Sizing up side chains in a minibinder against a Thermococcus DUF5615 protein

The starting design is a 63-residue minibinder that sits against its target, a DUF5615 domain-containing protein from Thermococcus, using helix 1, helix 3 and its N-terminal loop. All structures and effects described here come from computation, not measurement.

Target: MRYLLDENIPFSLYKELQKKYDVRRVQEIRRGLPDGEVLRIARKEERILVTLDKDFARLQLASRKVTVVLIDIHPPTPWKVTELFVNNIKIVEENLGKLILMREDKVIVL

Starting binder: QSPFYIDRDQALRIAYKIAKQFGFSKESQKRIARRALRRFKSNKFELFEFIDVVLEEIEVERQ

Backbone model:
Amino acid sequence: MRYLLDENIPFSLYKELQKKYDVRRVQEIRRGLPDGEVLRIARKEERILVTLDKDFARLQLASRKVTVVLIDIHPPTPWKVTELFVNNIKIVEENLGKLILMREDKVIVL
Amino acid sequence: QSPFYIDRDQALRIAYKIAKQFGFSKESQKRIARRALRRFKSNKFELFEFIDVVLEEIEVERQ
Repeated sequence: MRYLLDENIPFSLYKELQKKYDVRRVQEIRRGLPDGEVLRIARKEERILVTLDKDFARLQLASRKVTVVLIDIHPPTPWKVTELFVNNIKIVEENLGKLILMREDKVIVL
Repeated sequence: QSPFYIDRDQALRIAYKIAKQFGFSKESQKRIARRALRRFKSNKFELFEFIDVVLEEIEVERQ
């Protein structure tokens, strides 16, 4: 599985995923990329987009071409974000092409 | 982050998807979706508000 991490995703999640997966960060490509460009890169490179930004939910539902994981916890502390994603990564891999909403106590696939 | 509005058809489909994930029968999915939709005064639904309402109705249906 290949991942694209949006700019606000904690470094600790990047380090954890990098151990086993091909992972890119948006800021390593260019800072401040428009959301449409982020999705285009994720589609072209066949990457699962991981984000904290609810605006990607709208974009995913409109096109349904990119797997998007939206981590929707508040506050999005680095260790909580990392733990939540890692504990539910199997659900992500089982639901490609969908919008996956991760909350503290449940994962919702749309 | 700006509000994301969905129409009634999208809201209905989302309610069914969520209720199905929680293991409800088709009959229960219909009740959950109907009760969730009824809590809105218009046919314009903010996605995350609607998801929260669906989750509340799921808890009601479990009881």

From binder helix 1, Ile14, Lys17, Ile18, Gln21 and Phe22 line the target's last strand, Lys106 to Leu110. From helix 3, Phe48 nestles among the target's Lys54, Ala57, Leu70 and Leu101, Asp52 forms a salt bridge with Arg103, and Leu55 covers Lys106 and Ile108. In the binder's loop, Gln1 meets the target's Lys54, and Phe4 rests against Arg58 and Leu61. Each variant is compared with the working design, initially this one, and swapped residues are always the binder's.

With Gln1→Asn/Phe4→Tyr/Ile18→Glu, computed binding goes down sharply. The variant has no reliable placement on the target. Ile18 had lain against the target's Ile108 and Leu110, so a charge there is a plausible culprit, though either loop swap could contribute.

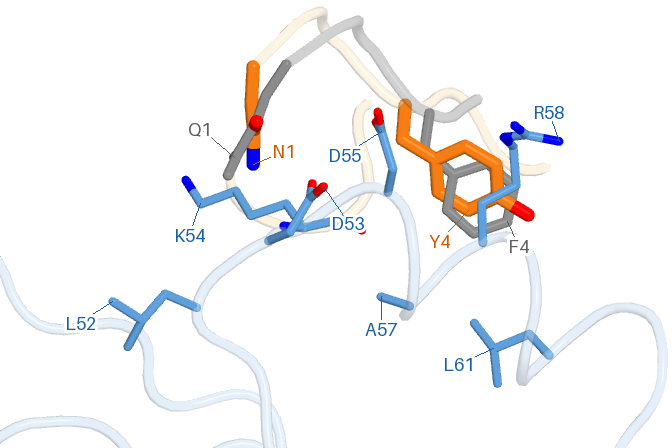
Gln1→Asn and Phe4→Tyr near target Lys54, Arg58 and Leu61, with old side chains gray, new ones orange and target residues blue. Here and below, any dashes link polar atoms that lie close in one sampled model; the description keeps to bonds found in a majority of the models.

Leu12→Arg/Phe45→Val/Leu47→Phe is expected to hurt badly. No dependable complex emerges, and the old contacts don't explain why: Leu12 and Phe45 had no consistent partner, while Leu47 only grazed the target's Ala57 and Leu61. The binder's own fold may be disturbed.

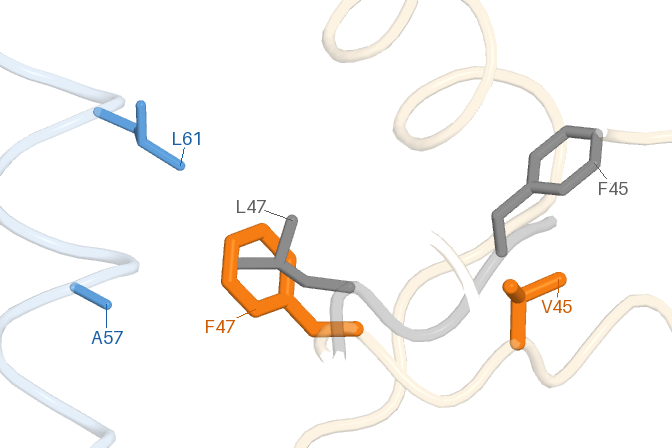
Leu47→Phe and Phe45→Val, with target Ala57 and Leu61.

The Ser2→Arg/Gln10→Arg variant is predicted to bind more tightly and becomes the working design. Ser2 only brushed the target's Asp55, whereas Arg2 forms a salt bridge with it, despite lying near the target's positive Arg58. Arg10 hydrogen-bonds to the backbone of the target's Leu61, where Gln10 had no steady contact. Arginine's reach probably serves both positions.

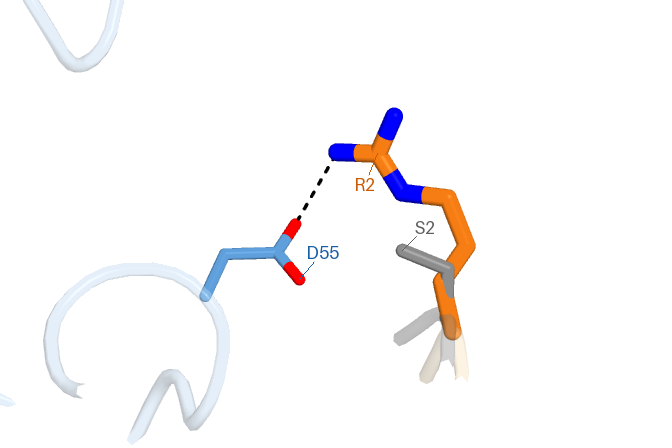
Ser2→Arg beside target Asp55.

Phe48→Gln/Ile51→Gln sends computed binding far down, leaving the binder's position uncertain. Phe48 had filled the patch around the target's Ala57, Leu70 and Leu101, and Ile51 had skimmed Leu101, Ile108 and Leu110. Polar amides are probably poor cover for such a greasy surface.

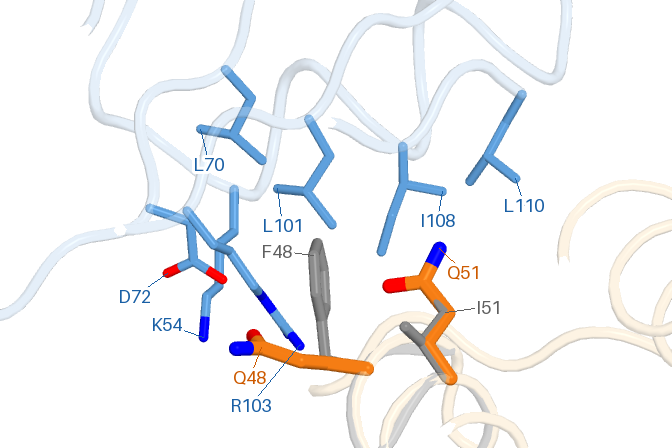
Phe48→Gln and Ile51→Gln laid onto the earlier pose, near target Leu70, Leu101 and Ile108.

Gln1→Trp/Lys17→Met/Leu55→Gln leaves predicted binding about level, so the working design stays. Trp1 still leans on the target's Lys54 but loses the hydrogen bonds to the backbone of Leu52 and Lys54. Met17 keeps the Leu110 contact without putting a positive charge near the target's Arg64. Gln55 retains Ile108 and trades Lys106 for a hydrogen bond to Arg103, and the binder's Arg2 gains a backbone hydrogen bond to Asp55. Gains and losses may cancel.

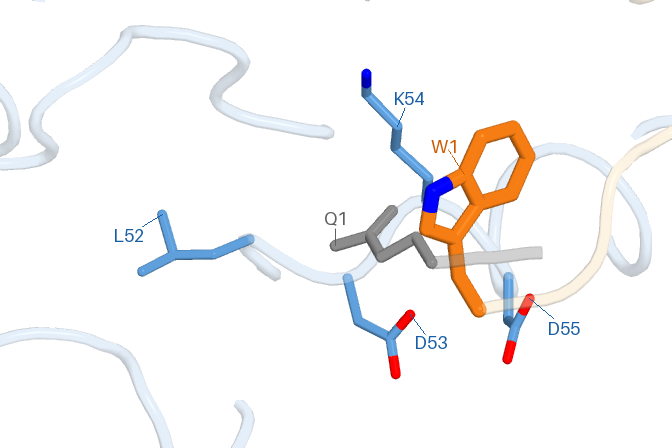
Gln1→Trp beside target Leu52, Asp53, Lys54 and Asp55.

The Ile14→Val/Asp52→Leu variant is predicted to bind more weakly. Leu52 cannot make the salt bridge to the target's Arg103, and the shorter Val14 loses a light touch on Leu110. The binder shifts, picking up contacts elsewhere, including the target's Ala62, while its Gln1 lets go of Lys54. The missing charge pair is a likely cause, but it isn't isolated.

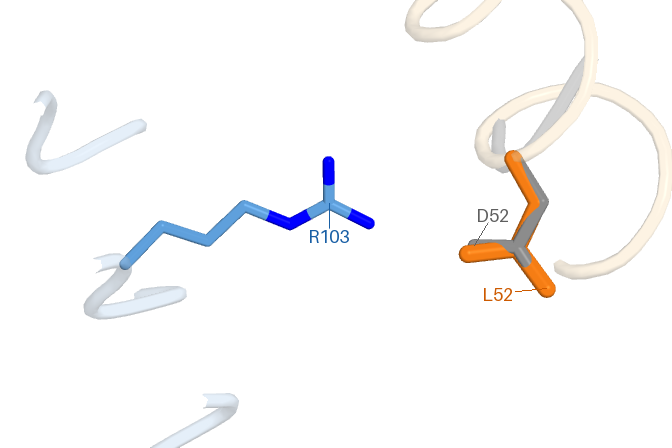
Asp52→Leu near target Arg103, with the old binder laid onto the new pose.

Computed binding falls steeply with Phe48→Ile/Leu55→Ala. Ile48 keeps only the target's Lys54, giving up Ala57, Leu70 and Leu101. Ala55 loses Lys106 and Ile108 and just skims Arg103. Both replacements are hydrophobic, which suggests that helix 3 needs size and shape as well as greasiness.

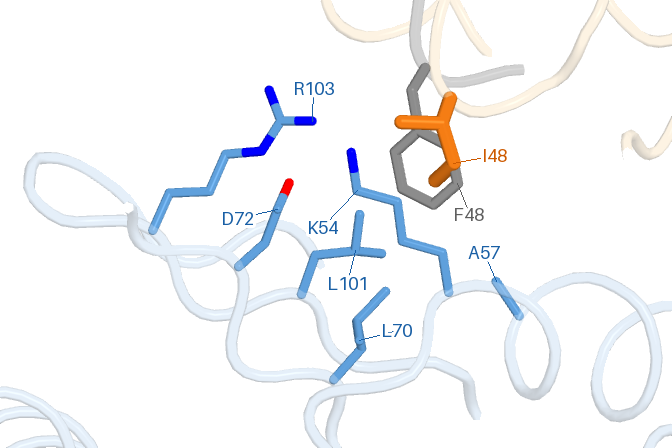
Phe48→Ile among target Lys54, Ala57, Leu70 and Leu101.

Arg10→Ile/Ile18→Tyr/Gln21→Val is expected to hurt a great deal, and no trustworthy binding arrangement is found. Arg10 and Gln21 had hydrogen-bonded to the target backbone at Leu61 and Val109, which isoleucine and valine side chains cannot do. Tyrosine may also be too bulky for the space Ile18 occupied by the target's Ile108.

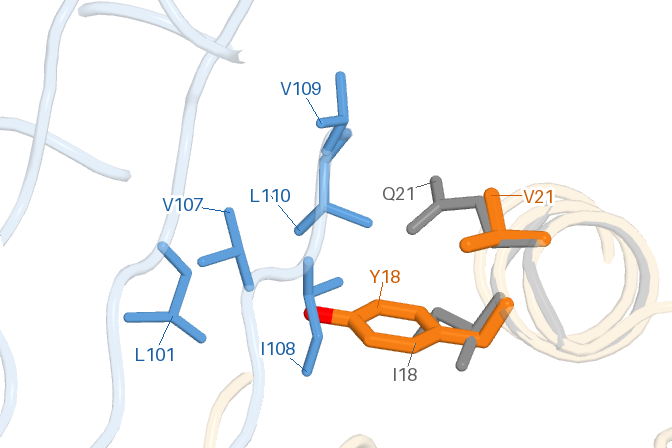
Gln21→Val and Ile18→Tyr laid onto the earlier pose, along target Val107 to Leu110.

For Arg2→Ser/Phe48→Thr/Ile51→Asp, predicted binding is far weaker, with no settled fit. The swaps remove the arginine that paired with the target's Asp55, shrink the aromatic anchor and put a charge by Leu101 and Ile108. Burying aspartate against hydrocarbon is usually costly, although all three changes could matter.

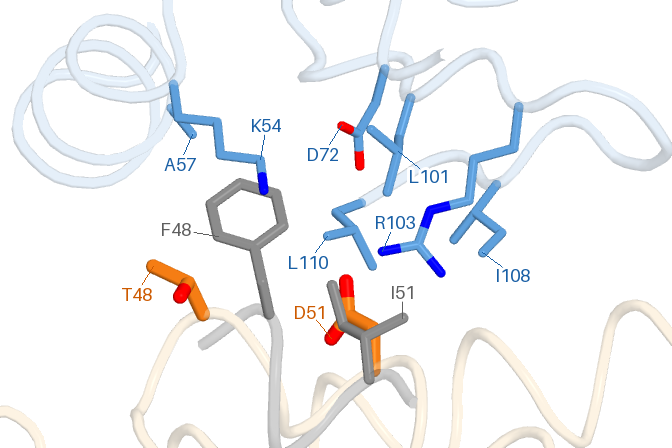
Phe48→Thr and Ile51→Asp laid onto the earlier pose, near target Ala57, Leu101 and Ile108.

Phe22→Leu/Leu47→Phe/Ile58→Glu is expected to help, and all three swaps enter the working design. Where Leu47 made glancing contact, Phe47 spreads over the target's Leu61, Leu99, Leu101 and Leu110. Leu22 keeps the Lys106 contact, and Glu58 brings a complementary charge just within reach of that lysine. Meanwhile the binder's Ile18 loses Leu110 and Phe48 loses Leu101, both now covered by the new ring. Filling this leucine patch is the likeliest gain. Phe47 also appeared with Leu12→Arg/Phe45→Val, so those companions now look the more likely cause of that drop.

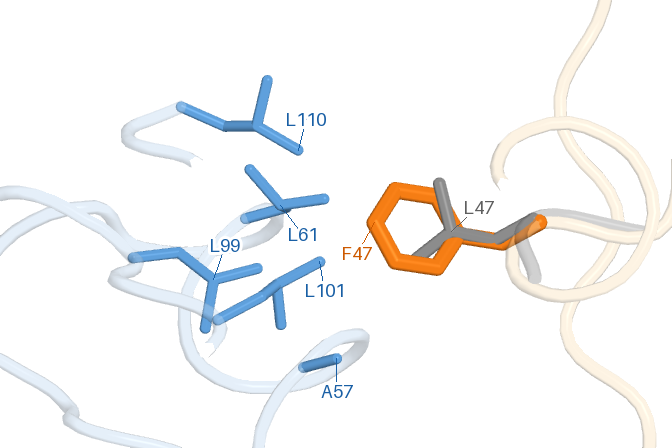
Leu47→Phe among target Ala57, Leu61, Leu99, Leu101 and Leu110.

With Gln1→Glu/Gln21→Arg, computed binding goes down. Arg21 still lies against the target's Val109, but the hydrogen bond to its backbone is gone. Glu1 hardly reaches Lys54 despite the opposite charge, and the binder's Leu55 slips off Ile108. Glutamine's amide may simply fit the strand edge better.

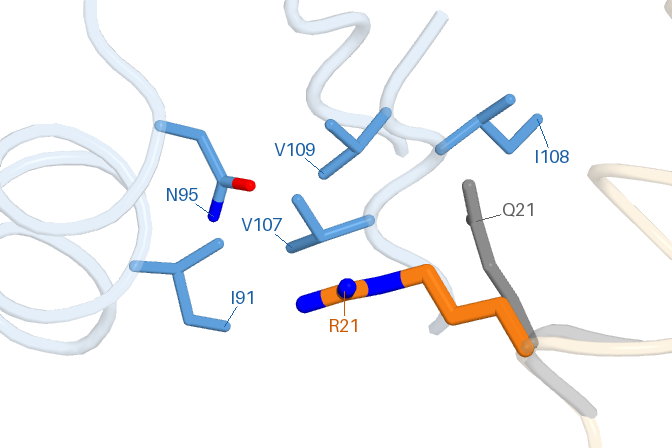
Gln21→Arg near target Asn95, Val107, Ile108 and Val109.

The Phe4→Ala/Gln21→Leu/Asp52→Gln variant is predicted to bind much more weakly and cannot be placed with any certainty. It strips away the ring over the target's Arg58 and Leu61, the amide bonded to Val109 and the charge paired with Arg103. Their separate costs can't be told apart.

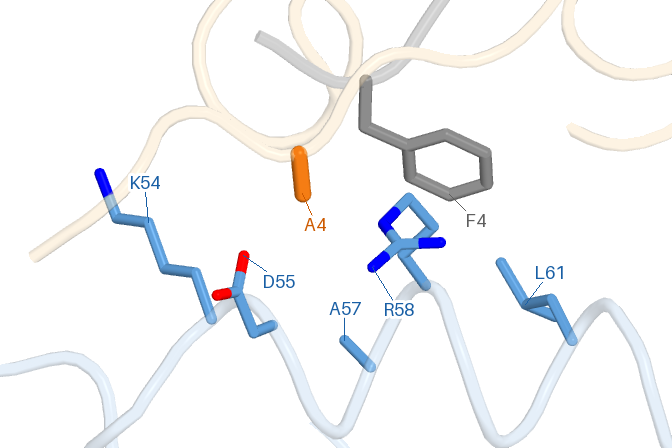
Phe4→Ala near target Arg58 and Leu61.

Gln1→Met/Phe47→His is expected to hurt severely. Again the binding arrangement is unresolved. Gln1 had only leaned on the target's Lys54, and losing it was tolerated in the Trp1 variant, so suspicion falls on His47. Its smaller, polar ring seems a poor match for the target's leucines.

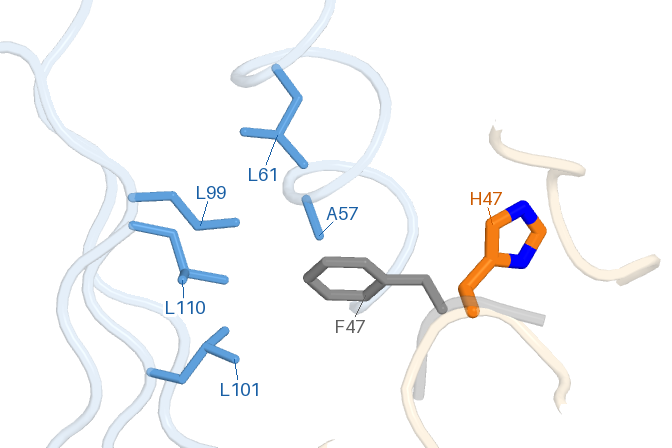
Phe47→His laid onto the earlier pose, among target Leu61, Leu99, Leu101 and Leu110.

Computed binding goes up with Phe50→Leu/Val53→Ala, and both are carried into the working design. Neither position has a lasting target contact before or after, so the effect appears indirect. The binder's Ile51 takes over the target's Leu101 from Phe47, and Arg10 regains its hydrogen bond to the Leu61 backbone, which had lapsed. The smaller side chains may let helix 3 settle differently.

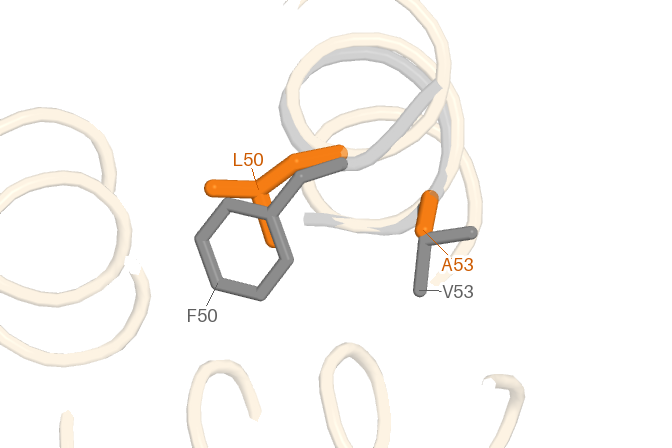
Phe50→Leu and Val53→Ala, with no target residue close enough to be drawn.

Ile18→Val/Leu55→Glu lowers predicted binding. Val18 still meets the target's Ile108, but Glu55 leaves that residue, keeping Lys106 and forming a salt bridge with Arg103. The binder's Phe47 also trades Ala57 for Leu101. The new charge pair apparently fails to repay thinner coverage of Ile108, a contact that Gln55 retained in the variant that came out level.

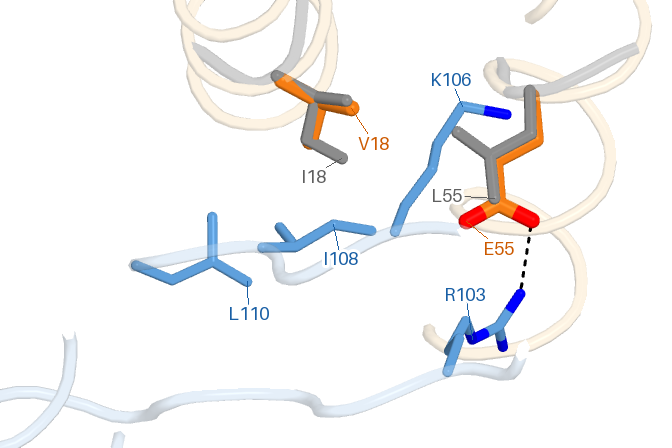
Leu55→Glu and Ile18→Val beside target Arg103, Lys106, Ile108 and Leu110.

The Ile14→Gln/Lys17→Leu/Gln21→Ile variant is predicted to bind far more weakly, with no credible docked position. Ile14 and Lys17 had both rested on the target's Leu110, and Gln21 had bonded to the Val109 backbone. Since Met17 was tolerated in an earlier combination, the polar Gln14 and the lost amide at 21 are the stronger suspects.

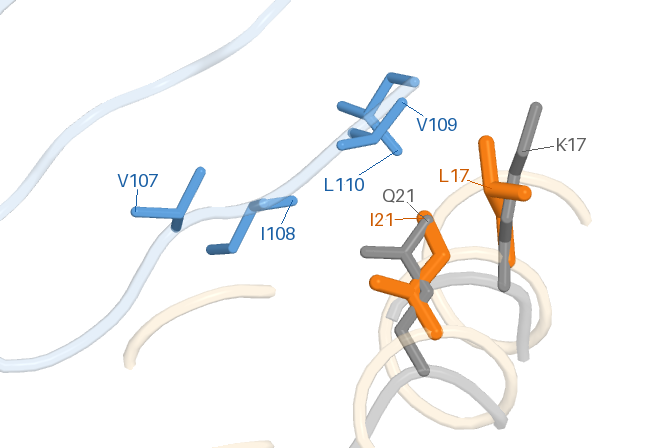
Gln21→Ile and Lys17→Leu laid onto the earlier pose, along target Val107 to Leu110.

The best design overall carries Ser2→Arg/Gln10→Arg/Phe22→Leu/Leu47→Phe/Phe50→Leu/Val53→Ala/Ile58→Glu. It is predicted to bind far more tightly than the start, with a confidently modelled interface. Its Glu58 forms a full salt bridge with the target's Lys106, while its Arg2 no longer shows the bridge to Asp55.

Final binder: QRPFYIDRDRALRIAYKIAKQLGFSKESQKRIARRALRRFKSNKFEFFELIDAVLEEEEVERQ

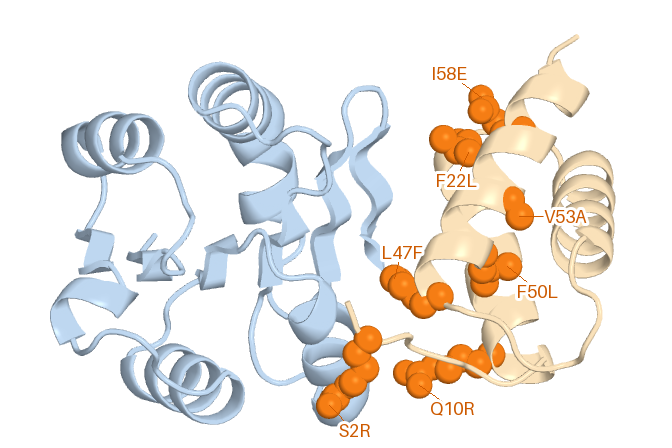
The whole final complex, with the target pale blue, the binder pale orange and side chains that differ from the start as orange spheres.

For this target, the predictions favor a hydrophobic center with well-placed polar groups around it, bearing in mind that no swap was tested alone. The center wants phenylalanine at binder positions 47 and 48, covering the target's Ala57, Leu61, Leu70, Leu99 and Leu110. It also wants full-sized aliphatic side chains at 14, 18, 51 and 55 against Leu101, Ile108 and Leu110, with Phe4 over Arg58 and Leu61.

Around that, the predictions favor binder Gln21 and Arg10 for hydrogen bonds to the target backbone, and acids at 52 and 58 facing the target's Arg103 and Lys106. Binder positions 1 and 17 look more forgiving, and smaller residues at 50 and 53 may aid the fit indirectly. Avoid shrinking the aromatic pair or making it polar, burying charge at 18 or 51, replacing Gln21, or giving up hydrophobic cover for one more salt bridge.